# Designing a minibinder against a FlgN family protein

The target is a FlgN family protein from Natranaerobius, and the sequence shown may cover only one domain of it. The site is a long, mostly helical surface that mixes hydrophobic, polar and charged side chains.

Target sequence: MEKLNEWKQYLEQHRKLTKRFLHLTERQENLLNKEKIDECLNLFDKKKQVMDEITELQKTIAGYKEQYAHLVEEPLLSEIRELQSSSQENMETAMNKIENLEQEFNKRKLNIGEELKRVKQDKQTVNTYFSSKNKSKGEGVFFDKKS

The starting design, a minibinder of 63 residues with three helices: DEDEDEDEDEDEDERELRRLRRALRRSPTRALALLMIDFPSDDDSPQSRRLRRMARRWLRRLR

Backbone model:
């Protein structure tokens, strides 16, 4: 009975850590929307610390489950499952938000990279002697994989 | 020339590009996916299965 209460307490801690991880991810979304990239990056250190805590806690929880799951009866069984489901929901939500963050980072990276490429190509185009024809329509499309 | 707006814009764009590249490198997606595959996993719920599928997709993408 005392070991089952310890197991439940570790699951409650697990839910709190996964919720903190989600909240840090939500802070990153807010900071990115405000264009505060450096502050967003600074949160990765805190997220790593929370992930390390979650990693060690999951080992402890697995040990309790292996040793004591056969002793669990209602209503404790339902309480344990609810805590696990809450933690899973926190992490599923965080993973979805991380996908959106990475997509946004990549999108901004590509947009800026293309703007820098266009500036360099425009400077090169000024120096280019026209080969056969002035291609006013083609100037906006440098082709592509080769240009 | 220091008055050239384009030079200042390019420097800021290059700084932002470096920051964005750093953000992608520091994102803990691989570690998180490994954590979620090892999540206490004898729960065969639709939620647990969905979470493990997402984690495995992440690991395939990150190779």
């Amino acid at each position: 009975m005392e070991k089952l209460n310890e197991w439940k307490q570790y699951l409650e801690q697990h839910r709190k850590l996964t919720k903190r991880f989600l909240h840090l991810t939500e802070r990153q979304e807010n900071l990115l929307n405000k264009e505060k990239i450096d502050e967003c990056l600074n949160l990765f250190d805190k997220k790593k610390q929370v992930m390390d805590e979650i990693t060690e806690l999951q080992k402890t929880i697995a040990g309790y489950k292996e040793q004591y799951a056969h002793l669990v009866e209602e209503p404790l069984l339902s309480e344990i499952r609810e805590l696990q489901s809450s933690s899973q929901e926190n992490m599923e939500t965080a993973m979805n938000k991380i996908e959106n963050l990475e997509q946004e980072f990549n999108k901004r990276k590509l947009n800026i990279g293309e703007e820098l490429k266009r500036v360099k190509q425009d400077k090169q185009t000024v120096n280019t002697y026209f080969s056969s024809k002035n291609k006013s329509k083609g100037e906006g499309v440098f082709f592509d994989k080769k240009s | 020339d220091e008055d050239e707006d384009e030079d200042e814009d390019e420097d800021e764009d290059e700084r932002e590009l470096r920051r964005l590249r750093r953000a992608l490198r520091r994102s803990p997606t691989r570690a998180l996916a490994l954590l979620m595959i090892d999540f206490p996993s004898d729960d065969d719920s639709p939620q647990s299965r969905r979470l493990r599928r997402m984690a495995r997709r992440w690991l395939r993408r990150l190779r």

All structures and outcomes here come from computation, and none has been measured. Each variant is built on the best design so far and compared with it. Replacements always refer to the binder.

## p.Arg22Met, p.Leu35Ile and p.Gln47Glu

Problem: What follows from one replacement in each helix?

Solution: The variant is predicted to bind far worse. It has no reliable pose, so only the old contacts are known: Arg22 lies against target Leu41, Leu35 against target Met51, Ile54 and Thr55, and Gln47 hydrogen-bonds to target Ser85. Glutamate cannot donate hydrogen bonds as glutamine does, which may matter, but no replacement can be singled out.

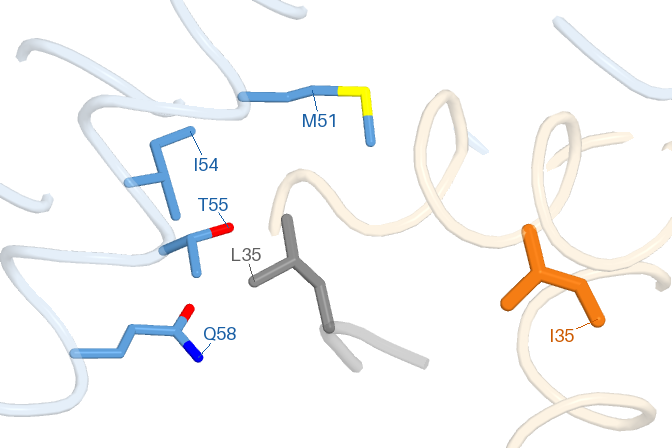
The p.Leu35Ile replacement overlaid on the earlier pose near target Met51, Ile54, Thr55 and Gln58, with the old side chain gray, the new one orange and target residues blue. These views use one predicted model apiece and draw its polar contacts as dashes; only those that persist from model to model count as bonds in the text.

## p.Leu20Val and p.Arg50Leu

Problem: How does the binder fare with valine in helix 1 and leucine in helix 3?

Solution: The modelled interface deteriorates sharply, leaving no trustworthy placement. Valine may be too short to reach target Phe105, Arg108 and Lys109 as Leu20 does, and leucine cannot reproduce the salt bridge from Arg50 to target Glu92. Either loss could contribute.

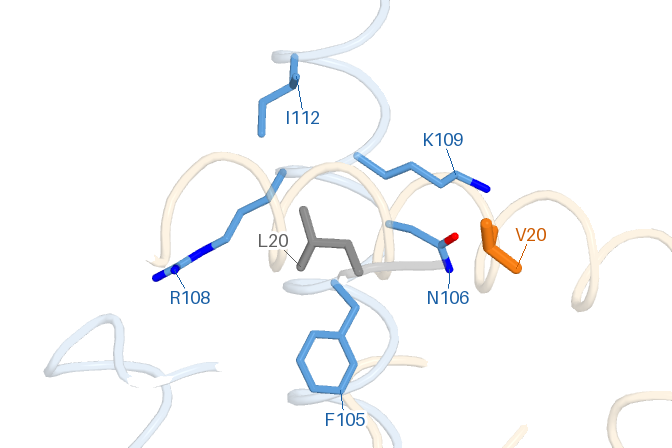
The p.Leu20Val replacement overlaid on the earlier pose near target Phe105, Arg108 and Lys109.

## p.Met36Leu

Problem: Can leucine stand in for methionine in helix 2?

Solution: This variant is a much poorer predicted binder. Leu36 still touches target Met91 and Met95, while distant helix 1 contacts with target Leu116 and Lys109 disappear. The local contacts do not explain the drop, although flexible, unbranched methionine may fit here more easily.

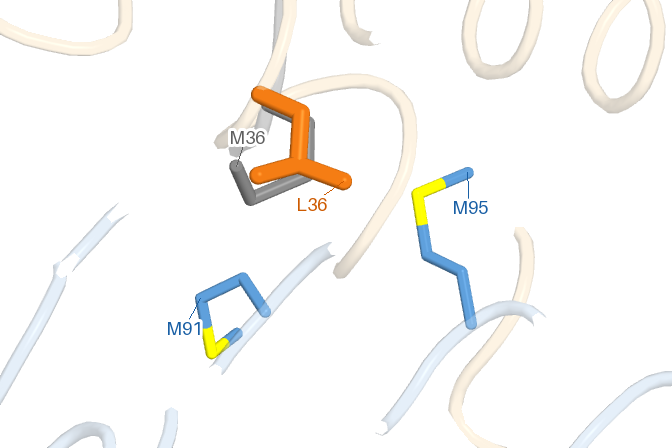
The p.Met36Leu replacement beside target Met91 and Met95.

## p.Pro28Trp

Problem: What does a large aromatic ring do at the start of helix 2?

Solution: It is expected to hurt greatly, and the binder's position becomes uncertain. Pro28 nestles against target Phe44 and Met51. Proline is compact and suits the start of a helix, so tryptophan plausibly crowds the interface or loosens the turn.

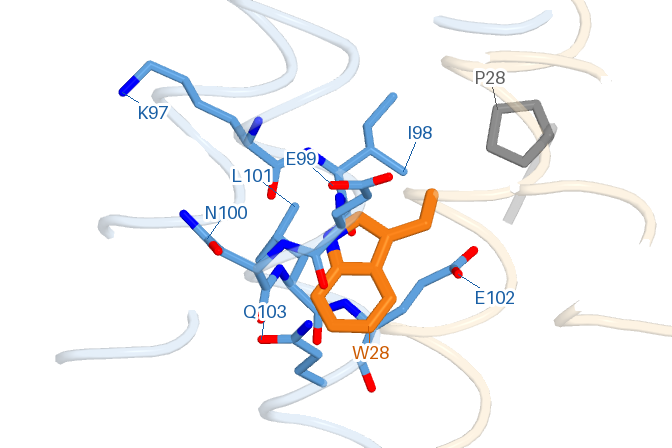
The p.Pro28Trp replacement overlaid on the earlier pose near target Ile98, Leu101 and Glu102.

## p.Thr29Ser

Problem: Does removing one methyl group in helix 2 matter?

Solution: The variant is predicted to bind better and becomes the best design so far. Thr29 only grazes target Ile98 and Glu102, whereas Ser29 hydrogen-bonds to Glu102, and binder Ser27 also settles against that glutamate. The smaller side chain probably lets its hydroxyl turn toward the carboxylate.

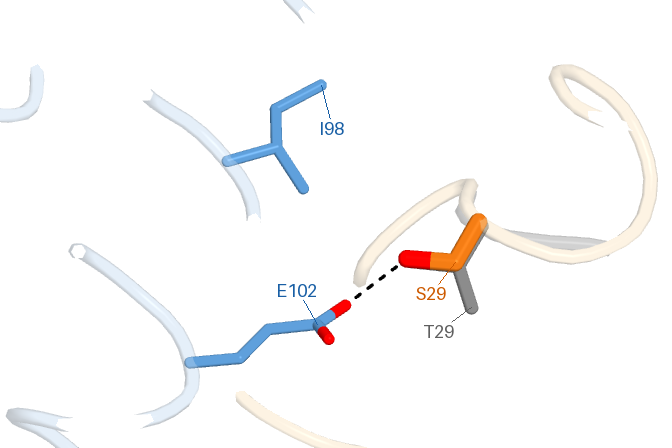
The p.Thr29Ser replacement beside target Ile98 and Glu102.

## p.Glu16Arg and p.Ala23Leu

Problem: How does helix 1 respond to a charge reversal and a larger hydrophobic residue?

Solution: The pair is computed to be strongly unfavorable, with no dependable pose. Beforehand, Glu16 rests on target Ile112, and Ala23 on target Leu41 and Phe105. Leucine might overfill the alanine's space, but the charge reversal could equally be responsible.

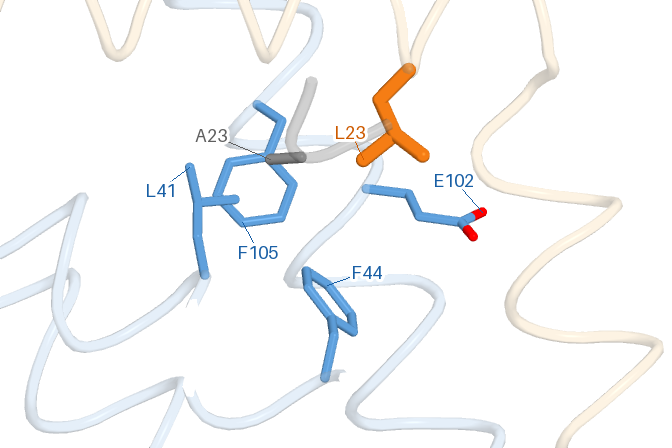
The p.Ala23Leu replacement overlaid on the earlier pose near target Leu41, Phe44 and Phe105.

## p.Phe39Thr and p.Met54Trp

Problem: What if the loop after helix 2 loses a ring while helix 3 gains one?

Solution: Predicted binding is far worse, and the complex cannot be modelled with confidence. Threonine offers little of the surface that Phe39 presents to target His14, Ser87 and Gln88. Tryptophan may also be too bulky where Met54 meets target Met95.

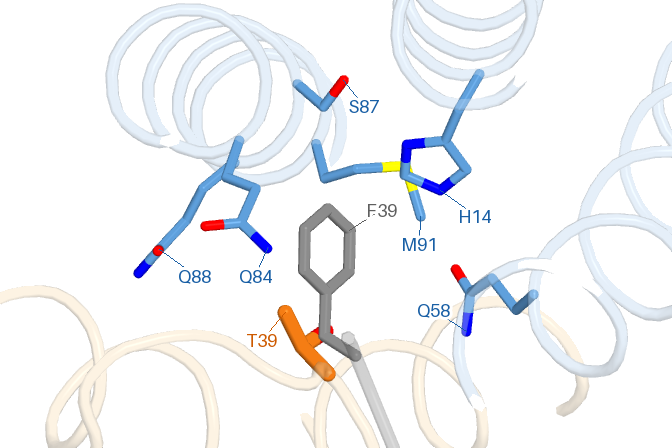
The p.Phe39Thr replacement near target His14, Ser87 and Gln88.

## p.Arg22Leu and p.Arg61His

Problem: What happens when two arginines are replaced?

Solution: Predicted binding is essentially unchanged, and the variant is not kept. Leu22, like Arg22, only brushes target Leu41, and binder Ala23 loses touch with that leucine. His61 gives up the salt bridge to target Glu102, suggesting that this ion pair contributes little.

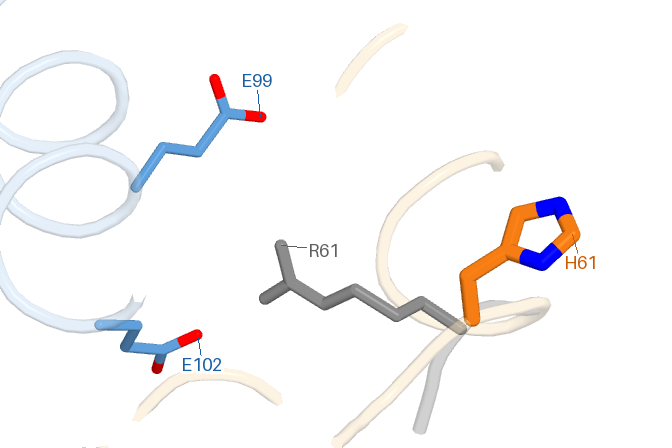
The p.Arg61His replacement beside target Glu99 and Glu102.

## p.Glu10Gln, p.Leu24Phe and p.Phe39Leu

Problem: Are three chemically modest replacements interchangeable with the originals?

Solution: Together they are expected to hurt badly, and no credible pose emerges. Glutamine lacks the charge that pairs Glu10 with target Lys123. Phenylalanine adds bulk where Leu24 meets target Phe105 and Asn106, and leucine removes the ring beside target His14. Their effects cannot be separated.

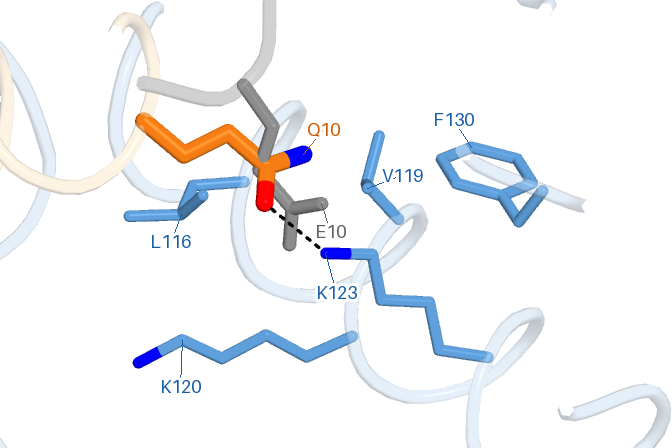
The p.Glu10Gln replacement near target Leu116, Val119 and Lys123.

## p.Glu6Lys and p.Leu24Phe

Problem: How does phenylalanine at position 24 fare alongside a charge reversal near the N-terminus?

Solution: The variant is predicted to bind much worse. Neither Glu6 nor Lys6 makes lasting target contact. Phe24 keeps target Glu102, Phe105 and Lys109 but loses Asn106, and neighboring contacts shift, with binder Ala23 leaving target Phe105. The ring is the likelier cause, though a longer-range charge effect remains possible.

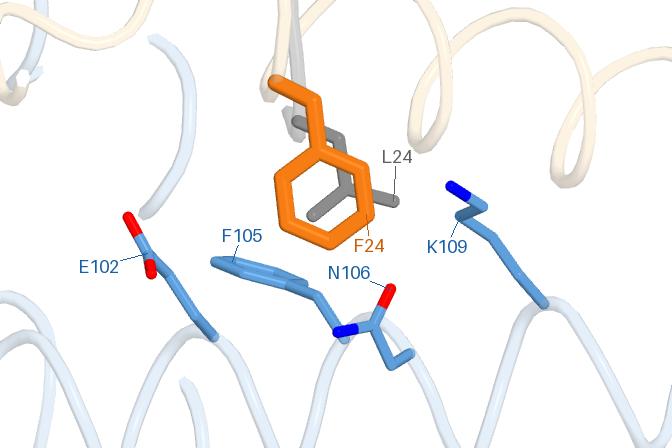
The p.Leu24Phe replacement among target Glu102, Phe105, Asn106 and Lys109.

## p.Ala23Tyr, p.Leu24Gln and p.Gln47Tyr

Problem: What do two tyrosines and a relocated glutamine bring?

Solution: The result is a poorer predicted binder. Tyr23 extends its reach to target Cys40 and Phe44, but Gln24 trades leucine's broad packing for a hydrogen bond to target Lys109, and Tyr47 loses the hydrogen bonds to target Ser85. The added aromatic surface apparently fails to offset the losses.

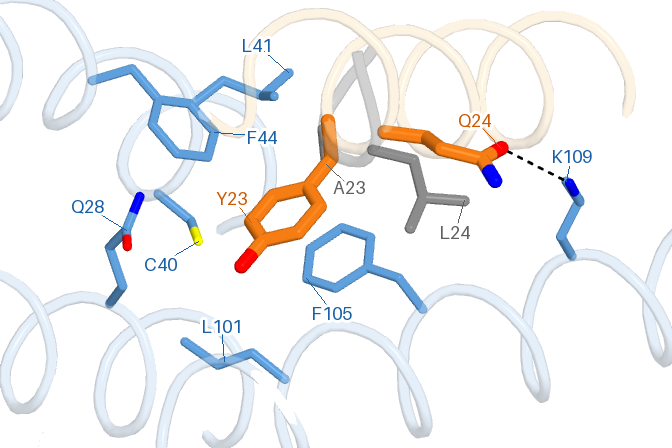
The p.Ala23Tyr and p.Leu24Gln replacements near target Cys40, Leu41, Phe44, Phe105 and Lys109.

## p.Ser41Asn

Problem: What does an amide do in the loop after helix 2?

Solution: The modelled interface is about as good as before, so serine stays. Asn41 retains the backbone hydrogen bond to target Lys65 and touches target Gln88 without hydrogen-bonding to it. Since any similar residue can supply the backbone bond, the side chain may matter little.

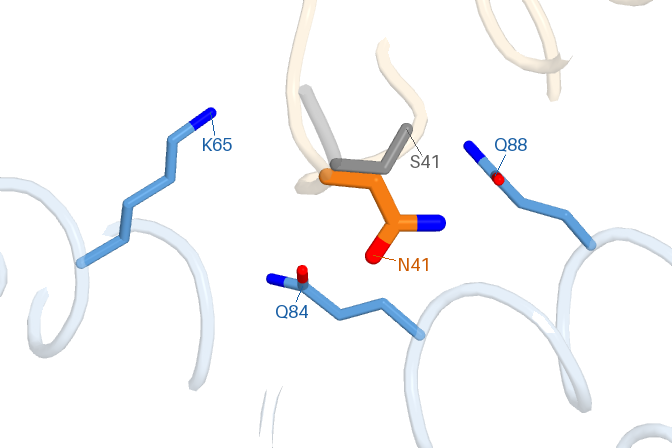
The p.Ser41Asn replacement beside target Lys65, Gln84 and Gln88.

## p.Asp13Leu

Problem: What comes of exchanging an acid for a hydrophobic residue early in helix 1?

Solution: The replacement is computed to be roughly neutral and is left behind. Leu13 keeps aspartate's contacts with target Ile112 and Leu116 and adds target Glu115, while binder Arg21 loses target Lys109. Leucine suits these hydrophobic neighbors chemically, yet the contacts do not reveal why no gain follows.

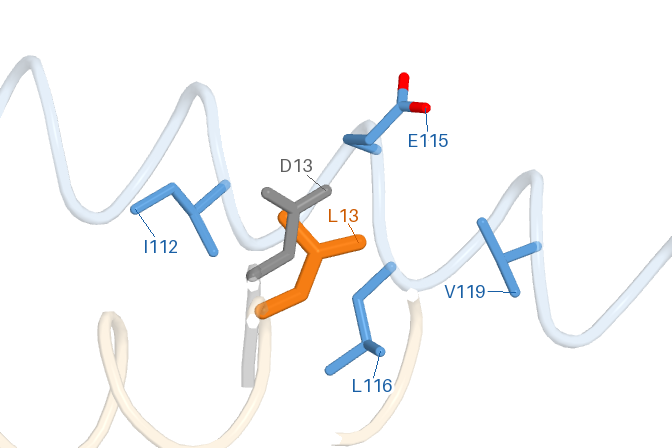
The p.Asp13Leu replacement beside target Ile112, Glu115 and Leu116.

## p.Arg19Lys, p.Ala23Pro and p.Arg26Lys

Problem: How does helix 1 take two lysines and a proline?

Solution: The modelled interface deteriorates severely, and the pose is unresolved. Arg19 and Arg26 form salt bridges with target Asp38 and Asp45, which lysines could in principle preserve. Proline disrupts helical hydrogen bonding, making it the main suspect, though it is not tested alone.

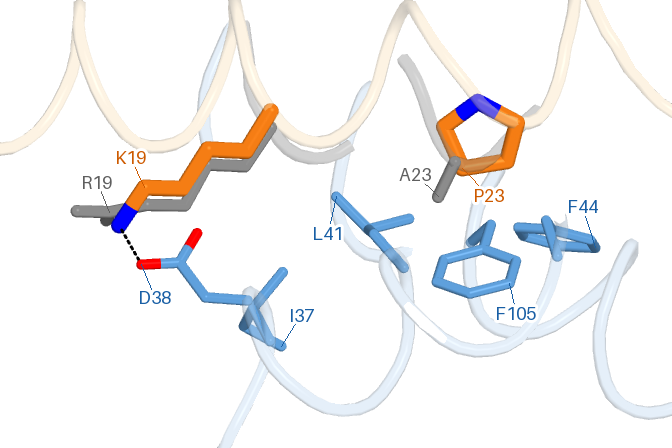
The p.Arg19Lys and p.Ala23Pro replacements near target Ile37, Asp38, Leu41 and Phe105.

## p.Arg19Leu and p.Ser48Thr

Problem: What is the effect of removing a charge in helix 1 and adding a methyl group in helix 3?

Solution: The pair is expected to help, and both replacements are carried forward. Leu19 forfeits the salt bridge to target Asp38 but stays against target Ile37 and Leu41, and binder Leu20 now reaches Ile37 too. Thr48 preserves the hydrogen bond to target Gln88. A better hydrophobic match at position 19 is plausible, but either replacement could be responsible.

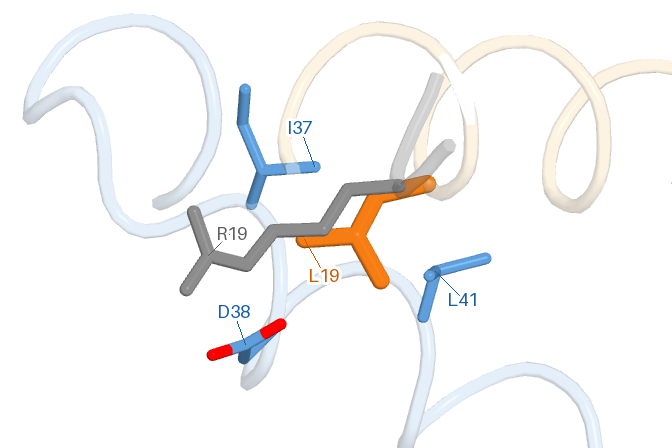
The p.Arg19Leu replacement beside target Ile37, Asp38 and Leu41.

## p.Leu35Ala, p.Leu51His and p.Trp58Val

Problem: What happens when two large side chains shrink and a leucine turns polar?

Solution: This variant is a better predicted binder and becomes the best design so far. Ala35 sheds leucine's packing but keeps the backbone hydrogen bond to target Gln58. Val58 retains target Met95 while losing target Ile98 and Glu99. His51 adds contact with target Met91 and a hydrogen bond to target Glu92, and binder Leu32 and Met36 reach target Ala94 and Glu92, respectively. Less bulk may let the helices settle closer, though the credit belongs to the set.

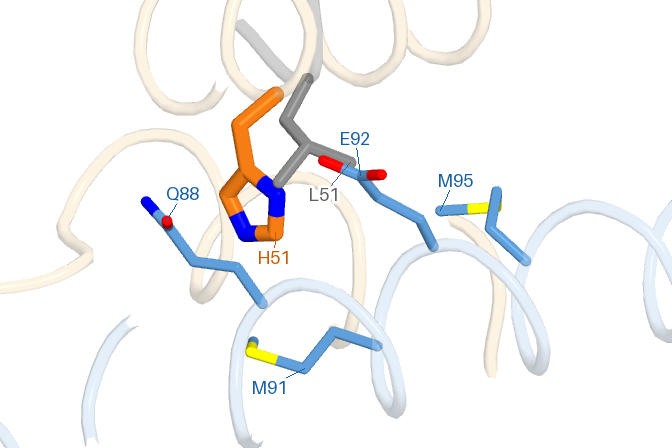
The p.Leu51His replacement among target Gln88, Met91, Glu92 and Met95.

## p.Ser29Lys, p.Ala31Met and p.Arg61Leu

Problem: What follows from longer side chains in helix 2 and one charge fewer in helix 3?

Solution: Predicted binding hardly moves, and the variant is not adopted. Lys29 swaps serine's hydrogen bond for a salt bridge to target Glu102 and lies along target Met95, Ile98 and Glu99. Met31 meets target Met51 more fully, while Leu61 loses the salt bridges to target Glu99 and Glu102. Gains and losses may cancel.

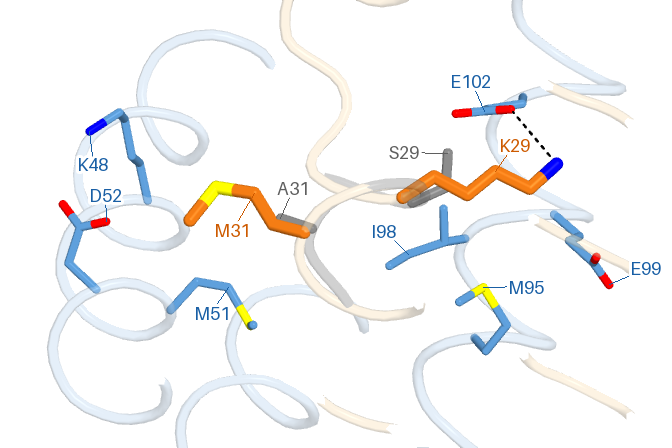
The p.Ser29Lys and p.Ala31Met replacements near target Met51, Met95, Ile98, Glu99 and Glu102.

## What the target wants from a binder

The overall best design carries p.Arg19Leu, p.Thr29Ser, p.Leu35Ala, p.Ser48Thr, p.Leu51His and p.Trp58Val. It is predicted to bind far better than the start, with a confidently modelled interface.

Final sequence: DEDEDEDEDEDEDERELRLLRRALRRSPSRALALAMIDFPSDDDSPQTRRHRRMARRVLRRLR

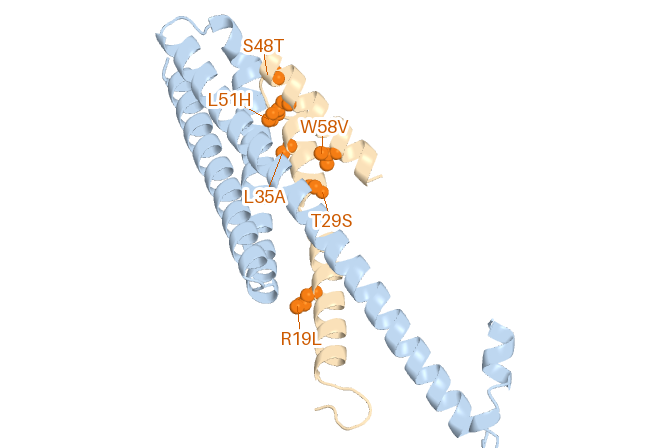
The whole final complex, with the target pale blue, the binder pale orange and side chains that differ from the start as orange spheres.

The predictions favor closely fitted hydrophobic side chains. In helix 1, binder Leu19, Leu20, Ala23 and Leu24 cover the surface around target Ile37, Leu41 and Phe105. Compact Pro28 meets target Phe21 and Phe44, Leu32 and Met36 face target Met91 and Met95, and the ring of Phe39 lies by target His14 and Gln88. Small residues appear sufficient at binder positions 35 and 58.

The favored polar partners are binder Ser27 and Ser29 for target Glu102, Gln47 for target Ser85, Thr48 for target Gln88, and His51 for target Glu92. Binder Glu10, Arg26 and Arg50 retain their salt bridges, whereas those from positions 19 and 61 seem dispensable.

The clearest changes to avoid are tryptophan at binder position 28 and leucine at 36. With less certainty, because the replacements come in combinations, the predictions also discourage shortening Leu20, replacing Ala23, Leu24 or Gln47, and removing the ring of Phe39.